# Designing a minibinder for YxeO

Our target was the putative amino-acid import ATP-binding protein YxeO, from unclassified Bacillota.

Target sequence: MLRMQDVTVTFPSGRALDGFSLEVPTGSVVAVMGPSGCGKSTALRSIIRLVEPNSGQVTWMGEDVTAMSQSQLERFRRGVGLVFQRSNLISRLNVVRNVMLPMVAVGKSVDEAHDLSMRALAEVGMDSRADEDVRGLSGGEMQRVAIARAIADHPSLILWDEPTASLDPTLVVDVLSLMERLSRTLEATMVVVTHEIGFALRAAHNIVLMEAGAVVEQGAPDAVLANPLSDVGRRYARALAYAAAPLKENVAAL

Starting binder: MEDWEEWKEELQELEKFWKNGENLFVDDDDDDDDDDEDNVFLISQILKYWAKNLEEKEKKKEK

The predicted pose of the binder on its target:
Amino acid sequence: MLRMQDVTVTFPSGRALDGFSLEVPTGSVVAVMGPSGCGKSTALRSIIRLVEPNSGQVTWMGEDVTAMSQSQLERFRRGVGLVFQRSNLISRLNVVRNVMLPMVAVGKSVDEAHDLSMRALAEVGMDSRADEDVRGLSGGEMQRVAIARAIADHPSLILWDEPTASLDPTLVVDVLSLMERLSRTLEATMVVVTHEIGFALRAAHNIVLMEAGAVVEQGAPDAVLANPLSDVGRRYARALAYAAAPLKENVAAL
Amino acid sequence: MEDWEEWKEELQELEKFWKNGENLFVDDDDDDDDDDEDNVFLISQILKYWAKNLEEKEKKKEK
């Protein structure tokens, strides 16, 4: 289980998290949503102490992450997969070498890293392009390679920070569909920062709505969207209702 | 098909380029967005693990 208890993060510009609390059961998927600037990415980054909490506690599988020494933290982070908004592929490495890099860096054998990387590339539909130059890939293809990199060493926890936000809209659905499939086939705990309501409804066990650095509503996605209790929840429910409205007559007749 | 010595050379080149302030990443356009922190974190973690792994192997050779 991942647990965050009363986590507060303060920057010179203001308090980014203000008593933020979150519980994620092992093997479950939680979508974290809210308006721009409400602290979603800060909450995610606090889990691995990319951002240091000023107060509060983060625990993973009963261990206090906020109290970890540097060597304990490095060991914890090895078991965490990270997918950021940009792919962050290294331009001088080809596709499979980008996926291999984190494993080779920690001393895994080259043969084992390659084997795991090819399996991960197959999971994301990129194994046939393993030897290609990453600079020729589309943004969606680059993100699939970044996902392969994140999942190749079988992490127990995967953190997704707006993984589709920089993608051309025509590519977003393909990546969301991949994430949904991975949520069902991987035995990992997932925290997904996103504004994609459709993904939350299809893949998340719980949705957490944020405003001003704190949780304002949470619950099963369909329950929250059907009967929102917060202003943030009502805005997402309106967006869902608009997207789900009956299609115009000519499309609906198909 | 690749071995540790080839990867050792590659990791050393990556560290050299990173220390020189060179851009290692694809799609680094002219937008100076907040993703620089993600890049720094990713590379710093890789380089920390590399340095620790190399130090341990060098100690074993001395013994």
């Amino acid at each position: 289980m991942l647990r965050m208890q009363d986590v507060t993060v303060t920057f010179p510009s203001g308090r980014a998290l203000d008593g933020f609390s979150l519980e994620v059961p092992t093997g479950s998927v939680v979508a974290v949503m809210g308006p721009s600037g409400c602290g979603k990415s800060t909450a995610l980054r606090s889990i691995i102490r990319l951002v240091e909490p000023n107060s509060g506690q983060v625990t993973w599988m009963g261990e206090d992450v906020t109290a970890m020494s540097q060597s304990q933290l490095e060991r914890f982070r090895r078991g965490v997969g990270l997918v950021f908004q940009r792919s962050n592929l290294i331009s001088r490495l080809n596709v499979v070498r980008n996926v291999m890099l984190p494993m080779v860096a920690v001393g895994k054998s080259v043969d084992e890293a390659h084997d795991l990387s090819m399996r991960a590339l197959a999971e994301v539909g990129m194994d046939s392009r393993a030897d290609e130059d990453v600079r020729g890939l589309s943004g969606g293809e680059m993100q699939r390679v970044a996902i392969a990199r994140a999942i190749a060493d079988h992490p127990s926890l995967i953190l997704w920070d707006e993984p589709t936000a920089s993608l051309d809209p025509t590519l977003v659905v393909d990546v969301l569909s991949l994430m949904e499939r991975l949520s069902r086939t991987l035995e990992a705990t997932m925290v997904v920062v996103t504004h994609e309501i459709g993904f939350a409804l299809r893949a998340a066990h719980n949705i957490v709505l944020m405003e001003a650095g704190a949780v304002v509503e949470q619950g099963a996605p369909d329950a929250v969207l059907a009967n929102p209790l917060s202003d943030v929840g009502r805005r997402y429910a309106r967006a869902l209702a608009y997207a789900a409205a009956p299609l115009k007559e000519n499309v609906a007749a198909l | 098909m690749e071995d540790w010595e080839e990867w050792k050379e590659e990791l050393q080149e990556l560290e050299k380029f990173w220390k020189n302030g060179e851009n290692l990443f694809v799609d680094d356009d002219d937008d100076d967005d907040d993703d620089d922190e993600d890049n720094v974190f990713l590379i710093s973690q890789i380089l920390k693990y590399w340095a620790k792994n190399l130090e341990e192997k060098e100690k074993k050779k001395e013994k």

Every structure and outcome that follows was predicted by computer, and none was measured.

## Round 1: L14N

The first swap was L14N, in the binder's first helix, where the leucine lay against target R92 and L101. Were the binder to take it on, the predicted result would be a large loss of binding. The variant could not be placed reliably on the target, perhaps because a polar amide was a poor partner for L101. The starting design remained the template, meaning the best design so far and the basis for the next round.

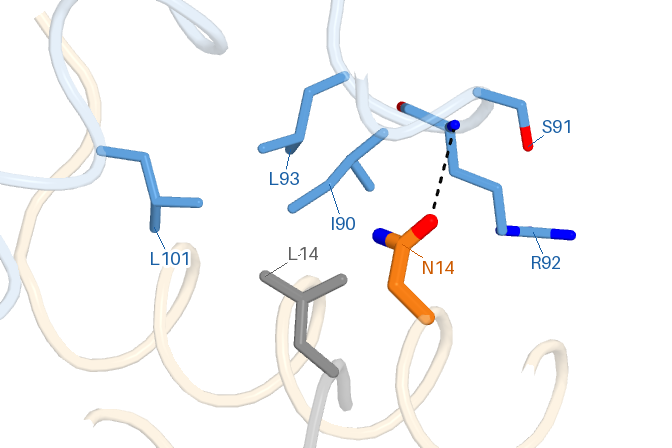
Here is L14N near target R92 and L101, with the old side chain in gray, the new one in orange and the target's residues in blue. Here and below, any dashes link polar atoms that lie close in one sampled model; the text goes by what most predictions agree on, which may be fewer bonds.

## Round 2: L14F+F25Y+I46L

This round changed binder L14 together with F25, a loop residue touching target N88 and I90, and I46, which met target L101 from the second helix. Introducing L14F+F25Y+I46L sharply lowered the predicted affinity. No trustworthy bound structure emerged. Crowding around target L101 was one possibility, but no single swap could be blamed.

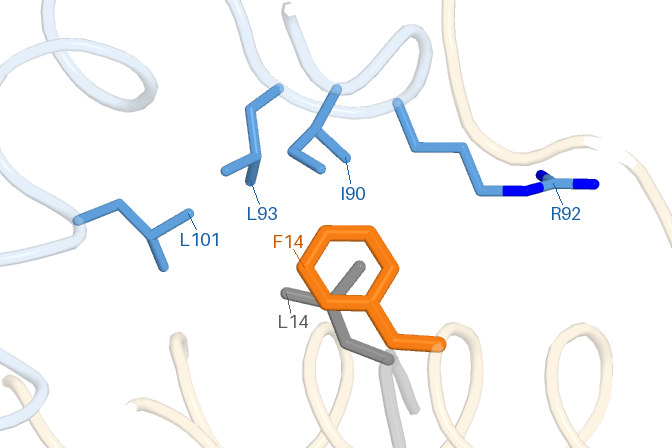
L14F is shown among target I90, R92, L93 and L101.

## Round 3: D27E+L42D

Binder D27, in the loop, rested on target M142, while L42, in the second helix, only grazed target N88 and R149. Benchmarked against the template, D27E+L42D ranked lower for predicted binding. E27 found no lasting partner, and D42 lay against target L82 and F84. Losing the methionine contact or putting a charge beside nonpolar side chains may have outweighed the contacts gained elsewhere.

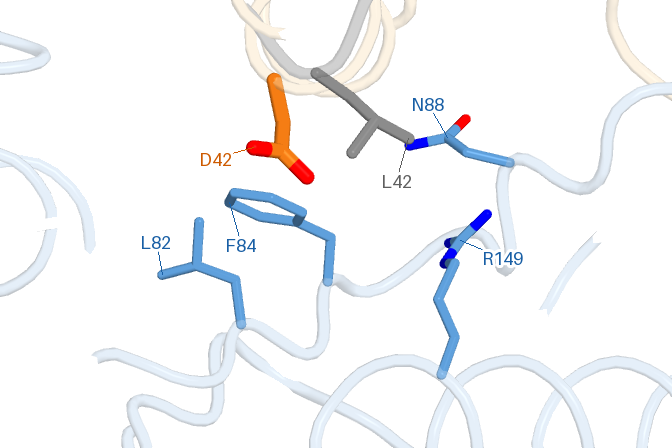
L42D appears with target L82, F84, N88 and R149.

## Round 4: E10Q+L14M+V26S

In the binder's first helix, E10 formed salt bridges with target R92 and R97 and touched L93, while L14 met target R92 and L101. Loop residue V26 paired its backbone with target L89 and nestled among L89, S91, V134, R135 and M142. With E10Q+L14M+V26S, the modelled association seemed to deteriorate. The complex was too uncertain to interpret, though serine would have offered less nonpolar surface than valine.

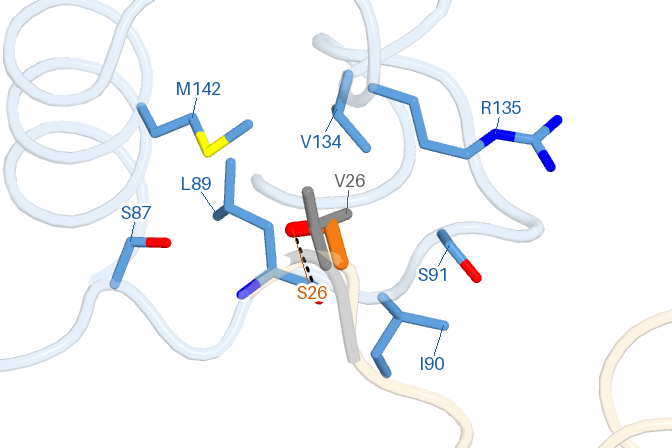
V26S is drawn with target L89, S91, V134, R135 and M142.

## Round 5: D38W

Binder D38, in the second helix, made a salt bridge with target R45 and touched F84, but sat near the like charge of target D161. Were the binder to take on D38W, the expected result would be essentially no change in binding. The tryptophan spread over target R45, I48, L50, L82 and F84 and hydrogen-bonded to D161. Those gains may only have offset the loss of the aspartate's salt bridge and of a hydrogen bond from binder Q45 to target R77. The starting design was still the template.

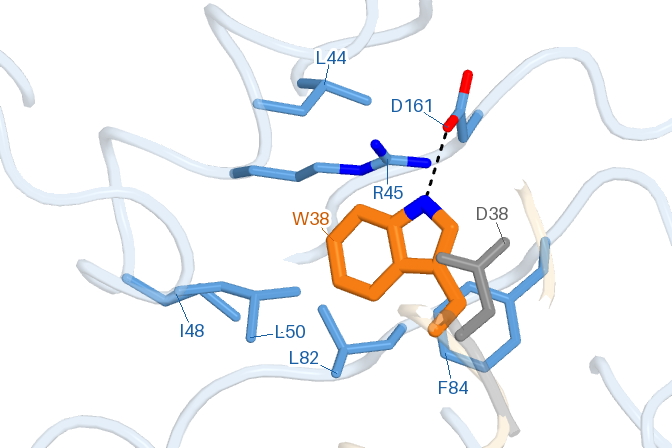
Around D38W are target R45, I48, L50, L82, F84 and D161.

## Round 6: L42F

Next came a single swap at binder L42, the leucine that only brushed target N88 and R149. Introducing L42F greatly raised the predicted affinity, and this variant became the template. The ring settled against target I90, L101, P102 and R149, and binder N53 picked up a contact with target V106. The likely explanation was that phenylalanine filled a largely hydrophobic space that leucine had left open.

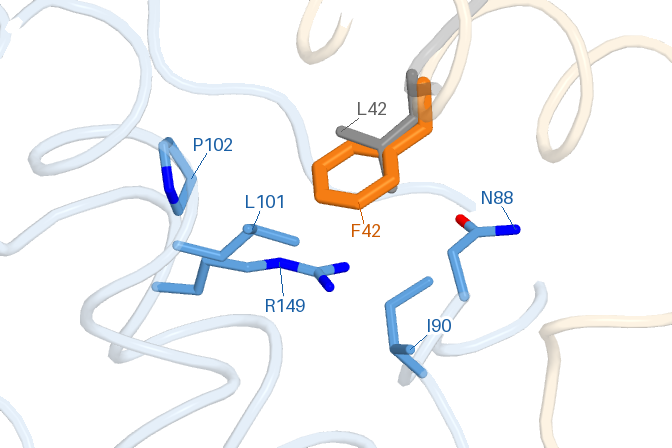
L42F is shown with target N88, I90, L101, P102 and R149.

## Round 7: V26I

In this template, binder V26 hydrogen-bonded to the backbone of target L89 and touched L89, S91 and M142. Benchmarked against it, V26I ranked about equally for computed binding and was not kept. Isoleucine preserved those contacts and also reached target V134 and R135, suggesting that valine already supplied what mattered here.

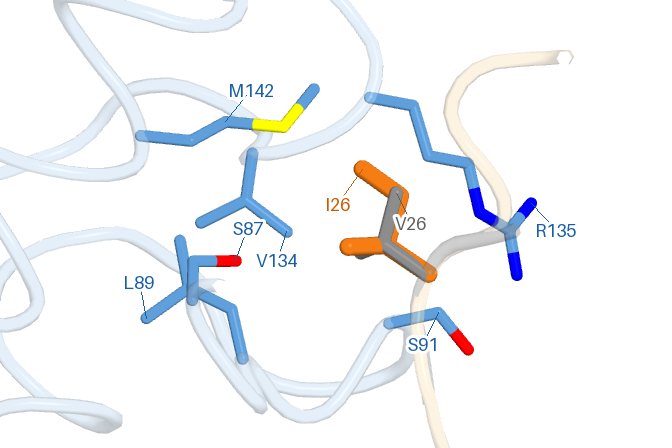
V26I sits beside target L89, S91, V134, R135 and M142.

## Round 8: E6D+E10I

Both swaps fell in the binder's first helix. E6 had no stable partner, whereas E10 paired with target R92 and R97 and leaned on L93. With E6D+E10I, the predicted association seemed to improve, and both entered the template.

D6 still made no lasting contact, and I10 lay against target R97. The E10 salt bridges were gone, as was the contact between binder L14 and target R92, so the contacts did not readily explain the gain. Exposed salt bridges often contribute little, and isoleucine may have suited the arginine's aliphatic stem, but neither swap was tried alone.

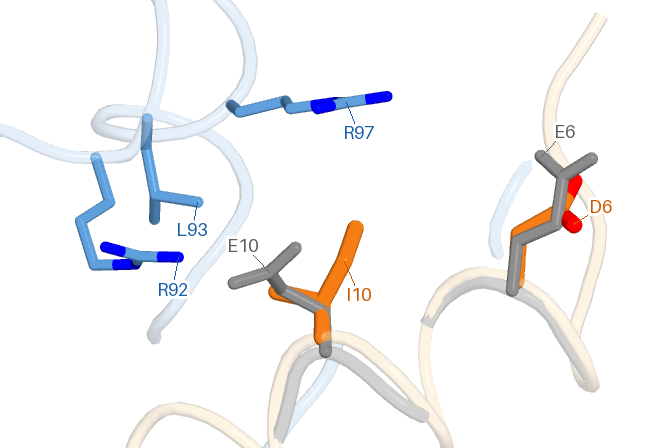
This view shows E6D+E10I with target R92, L93 and R97.

## Round 9: D38E

D38E lengthened the binder acid that paired with target R45, touched F84 and lay near D161. Were the binder to adopt it, predicted binding would be about the same, so the template stood. Glutamate kept both the attraction and the repulsion, which probably explained the tie. New salt bridges from binder D31 to target R86 and binder E37 to target R45 brought no evident benefit.

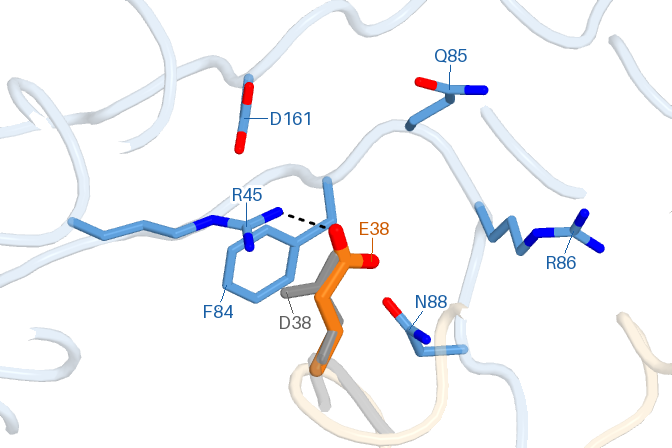
D38E is drawn near target R45, F84, R86 and D161.

## Round 10: D38Y+K52I

Here the binder's second helix gave up the salt bridges from D38 to target R45 and from K52 to target E74. Introducing D38Y+K52I kept the computed affinity roughly level, and the template was unchanged. Tyrosine hydrogen-bonded to target R45 and D161 and touched L50 and F84, while I52 scarcely reached target E74. Binder D34 and E37 now paired with target R45, so gains and losses may have cancelled.

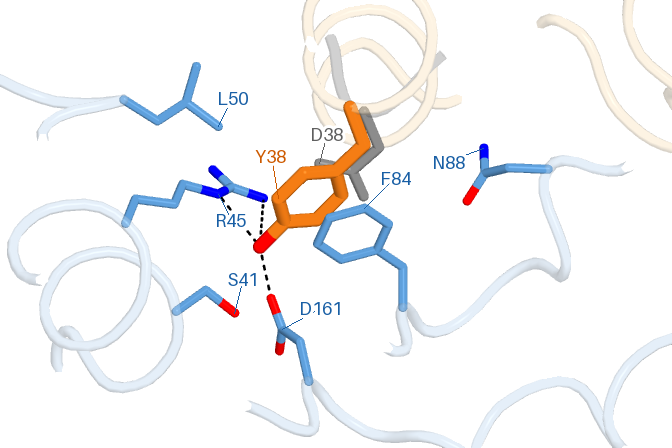
D38Y appears among target R45, L50, F84 and D161.

## Round 11: K48S+Y49N+N53Y

Along the binder's second helix, K48 formed a salt bridge with target E74. Y49 hydrogen-bonded to that residue's backbone and lay across target E74, R78, A105 and V106, while N53 bonded to the backbone of target V104. Benchmarked against the template, K48S+Y49N+N53Y ranked higher for predicted binding and replaced it.

S48 now hydrogen-bonded to target E74, N49 bonded to target R78 and touched V106, and Y53 covered target V106 and G107. Farther away, binder E2 gained contacts with target M100, V110 and H114, and binder D38 was no longer close to target D161. Moving the aromatic ring one turn along, with small polar groups facing the charges, may have matched this surface better, though the credit belonged to the swaps as a set.

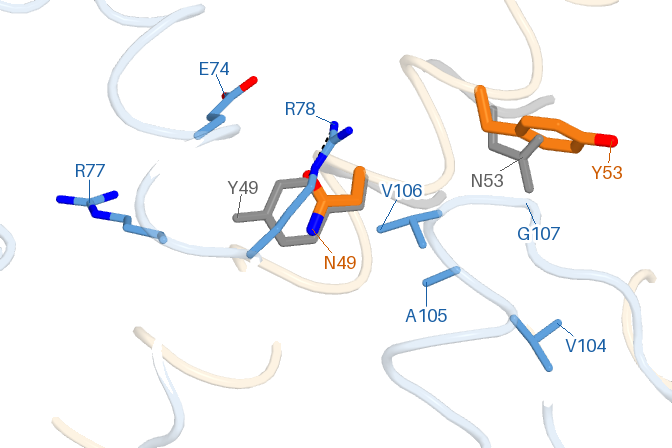
Y49N+N53Y is shown with target E74, R78, V104, A105, V106 and G107.

## Round 12: E2D+D3T+D38E

Near the binder's N-terminus, E2 paired with target R97 and touched M100, V110 and H114, while D3 skimmed target V110. D38 still met target R45 and F84. With E2D+D3T+D38E, the modelled association seemed to hold, and the template stayed. D2 retained only the salt bridge, T3 remained marginal, and E38 kept its partners but approached target D161. The wider contacts of binder E2 apparently mattered little, unless a new salt bridge from binder D29 to target R86 compensated.

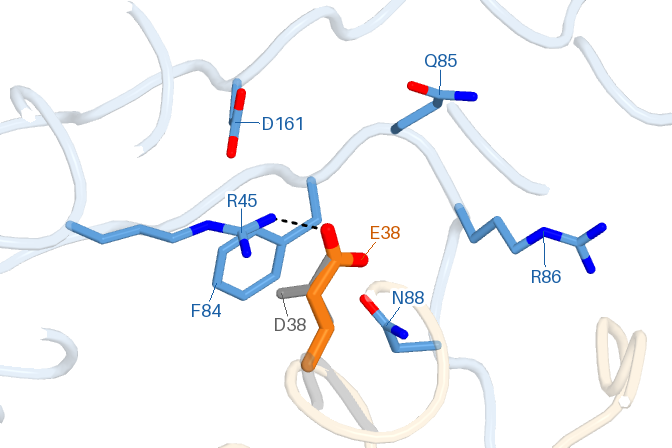
The D38E swap is seen with target R45, F84, R86 and D161.

## Round 13: L11V+L14M+N49M

Binder L11 and L14 both pressed on target L101 from the first helix, and N49 hydrogen-bonded to target R78 beside V106. Were the binder to take on L11V+L14M+N49M, the result would be a large predicted loss of binding.

The shorter V11 hardly reached target L101, although M14 touched both it and target I90. M49 kept target V106 but lost the hydrogen bond, and binder E2 slipped off target M100, V110 and H114. Looser hydrophobic packing and the missing bond were both plausible causes, and this round could not separate them.

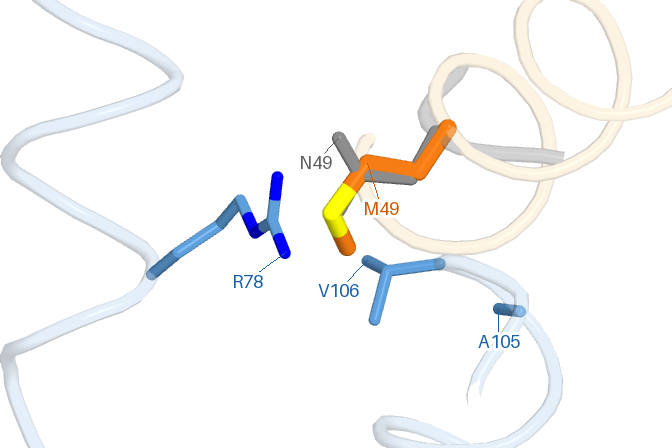
N49M is drawn with target R78, A105 and V106.

## Round 14: D35F

Binder D35, early in the second helix, lay against target R86 and formed a salt bridge with it. Introducing D35F left the expected affinity about where it was. The ring rested on target Q85 and R86, perhaps trading charge pairing for surface contact of similar worth. The round 11 design remained the template.

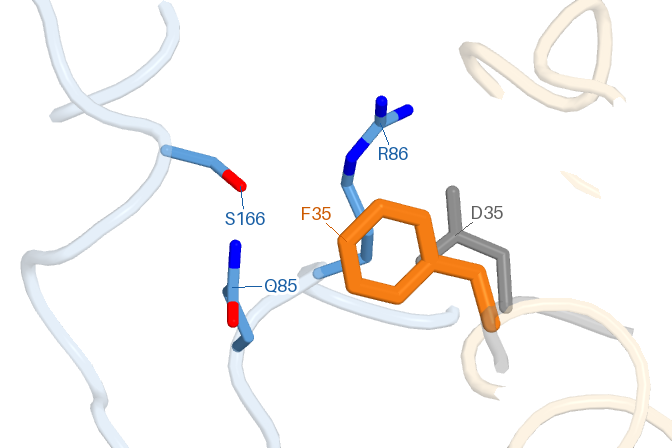
D35F appears beside target Q85, R86 and S166.

## Round 15: D38E

D38E was now made alone on this template, where the aspartate paired with target R45 and touched F84. Benchmarked against the template, the variant ranked about equally for modelled binding. Glutamate preserved both contacts, and binder E37 also paired with target R45, but renewed closeness to target D161 may have offset any gain.

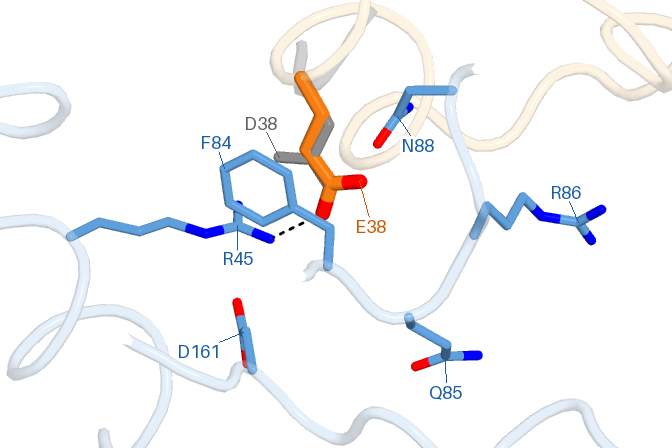
Target R45, F84, R86 and D161 surround D38E.

## Round 16: V26I+D35F

This round combined swaps at binder V26, which touched target L89, S91 and M142, and D35, the partner of target R86. With V26I+D35F, the computed association seemed to hold. I26 kept the backbone bond to target L89 and reached V134 and R135 but left S91, while F35 lay on target R86. Swaps that had been neutral separately appeared to offer nothing extra together.

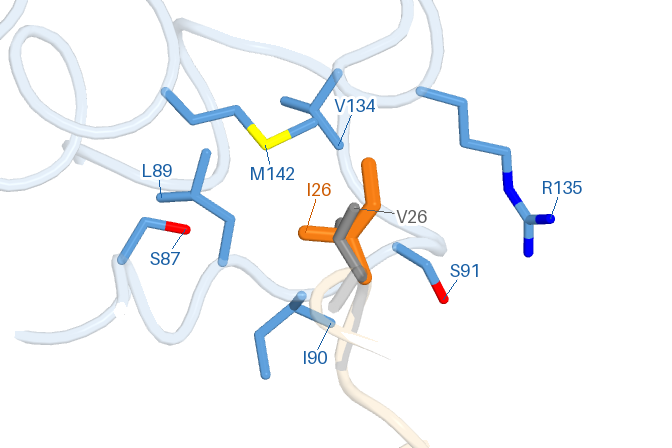
V26I is seen among target L89, S91, V134, R135 and M142.

## Round 17: I46V

I46V trimmed a binder side chain that lay against target L101, P102 and A105. Were the binder to take it on, there would be little change in predicted binding, and it was not carried forward. Valine touched only target L101, suggesting that the other contacts were dispensable.

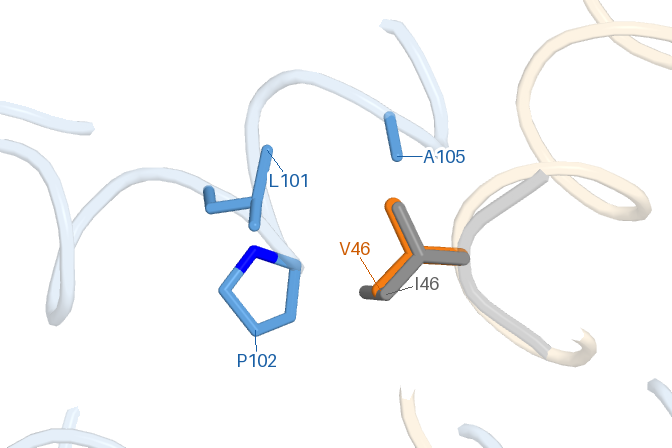
I46V is shown facing target L101, P102 and A105.

## Round 18: E2D+D35F

Binder E2 met target R97, M100, V110 and H114, and binder D35 paired with target R86. Introducing E2D+D35F kept the predicted affinity about the same, leaving the template in place. D2 held only its salt bridge to target R97, F35 touched target Q85 and R86, and binder M1 reached target H114. Both positions again looked tolerant.

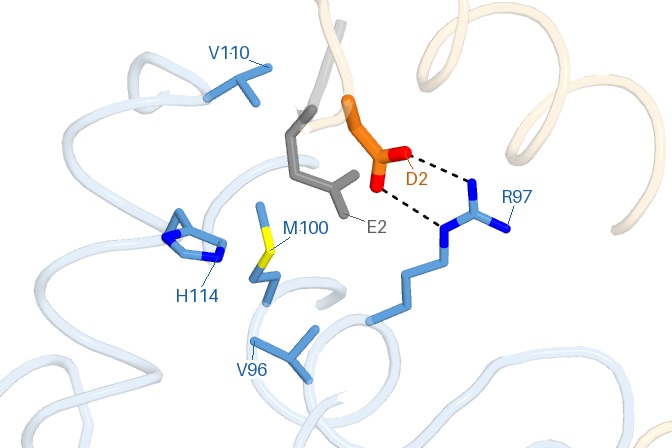
E2D is drawn with target R97, M100, V110 and H114.

## The resulting design: E6D+E10I+L42F+K48S+Y49N+N53Y

The best design was the round 11 template, which carried the swaps from rounds 6, 8 and 11. It ranked far above the start for predicted binding, and its interface was modelled with confidence.

Final binder: MEDWEDWKEILQELEKFWKNGENLFVDDDDDDDDDDEDNVFFISQILSNWAKYLEEKEKKKEK

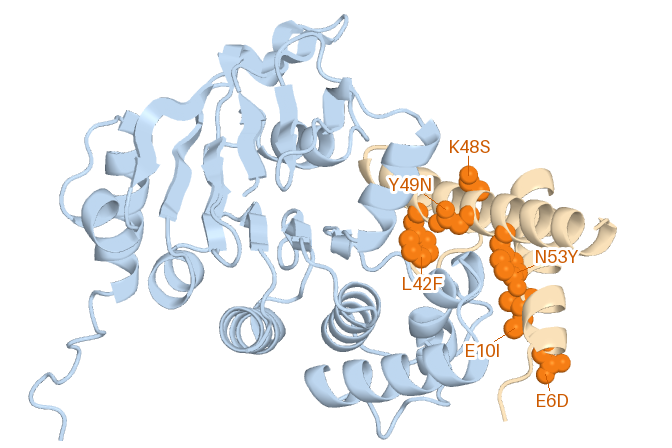
In the whole complex, the target is pale blue and the binder pale orange, with orange spheres marking the side chains that differ from the start.

So what did this target want from a binder? Above all, the predictions favored hydrophobic coverage around target L101. Phenylalanine at binder position 42 was the one gain traced to a single swap, and binder W7, L11, L14 and I46 met the same target leucine, with valine also sufficient at 46. Binder F41 covered another patch, at target I48, L50, L82 and F84, although neither it nor W7 was varied.

In the loop, the favored design had backbone hydrogen bonds from binder L24 and V26 to target S91 and L89, with valine or isoleucine acceptable at 26. Toward the edges, the predictions preferred binder I10 together with D6, and small polar residues at 48 and 49 together with tyrosine at 53. Binder positions 35 and 38 accepted acidic or aromatic side chains, and extra contacts there brought no clear advantage.

The clearest thing to avoid was asparagine at binder position 14. Every variant that replaced that leucine fared worse in the predictions, though only L14N was isolated. Aspartate at 42, serine at 26, valine at 11 and methionine at 49 also deserved caution, but each was seen only alongside other swaps.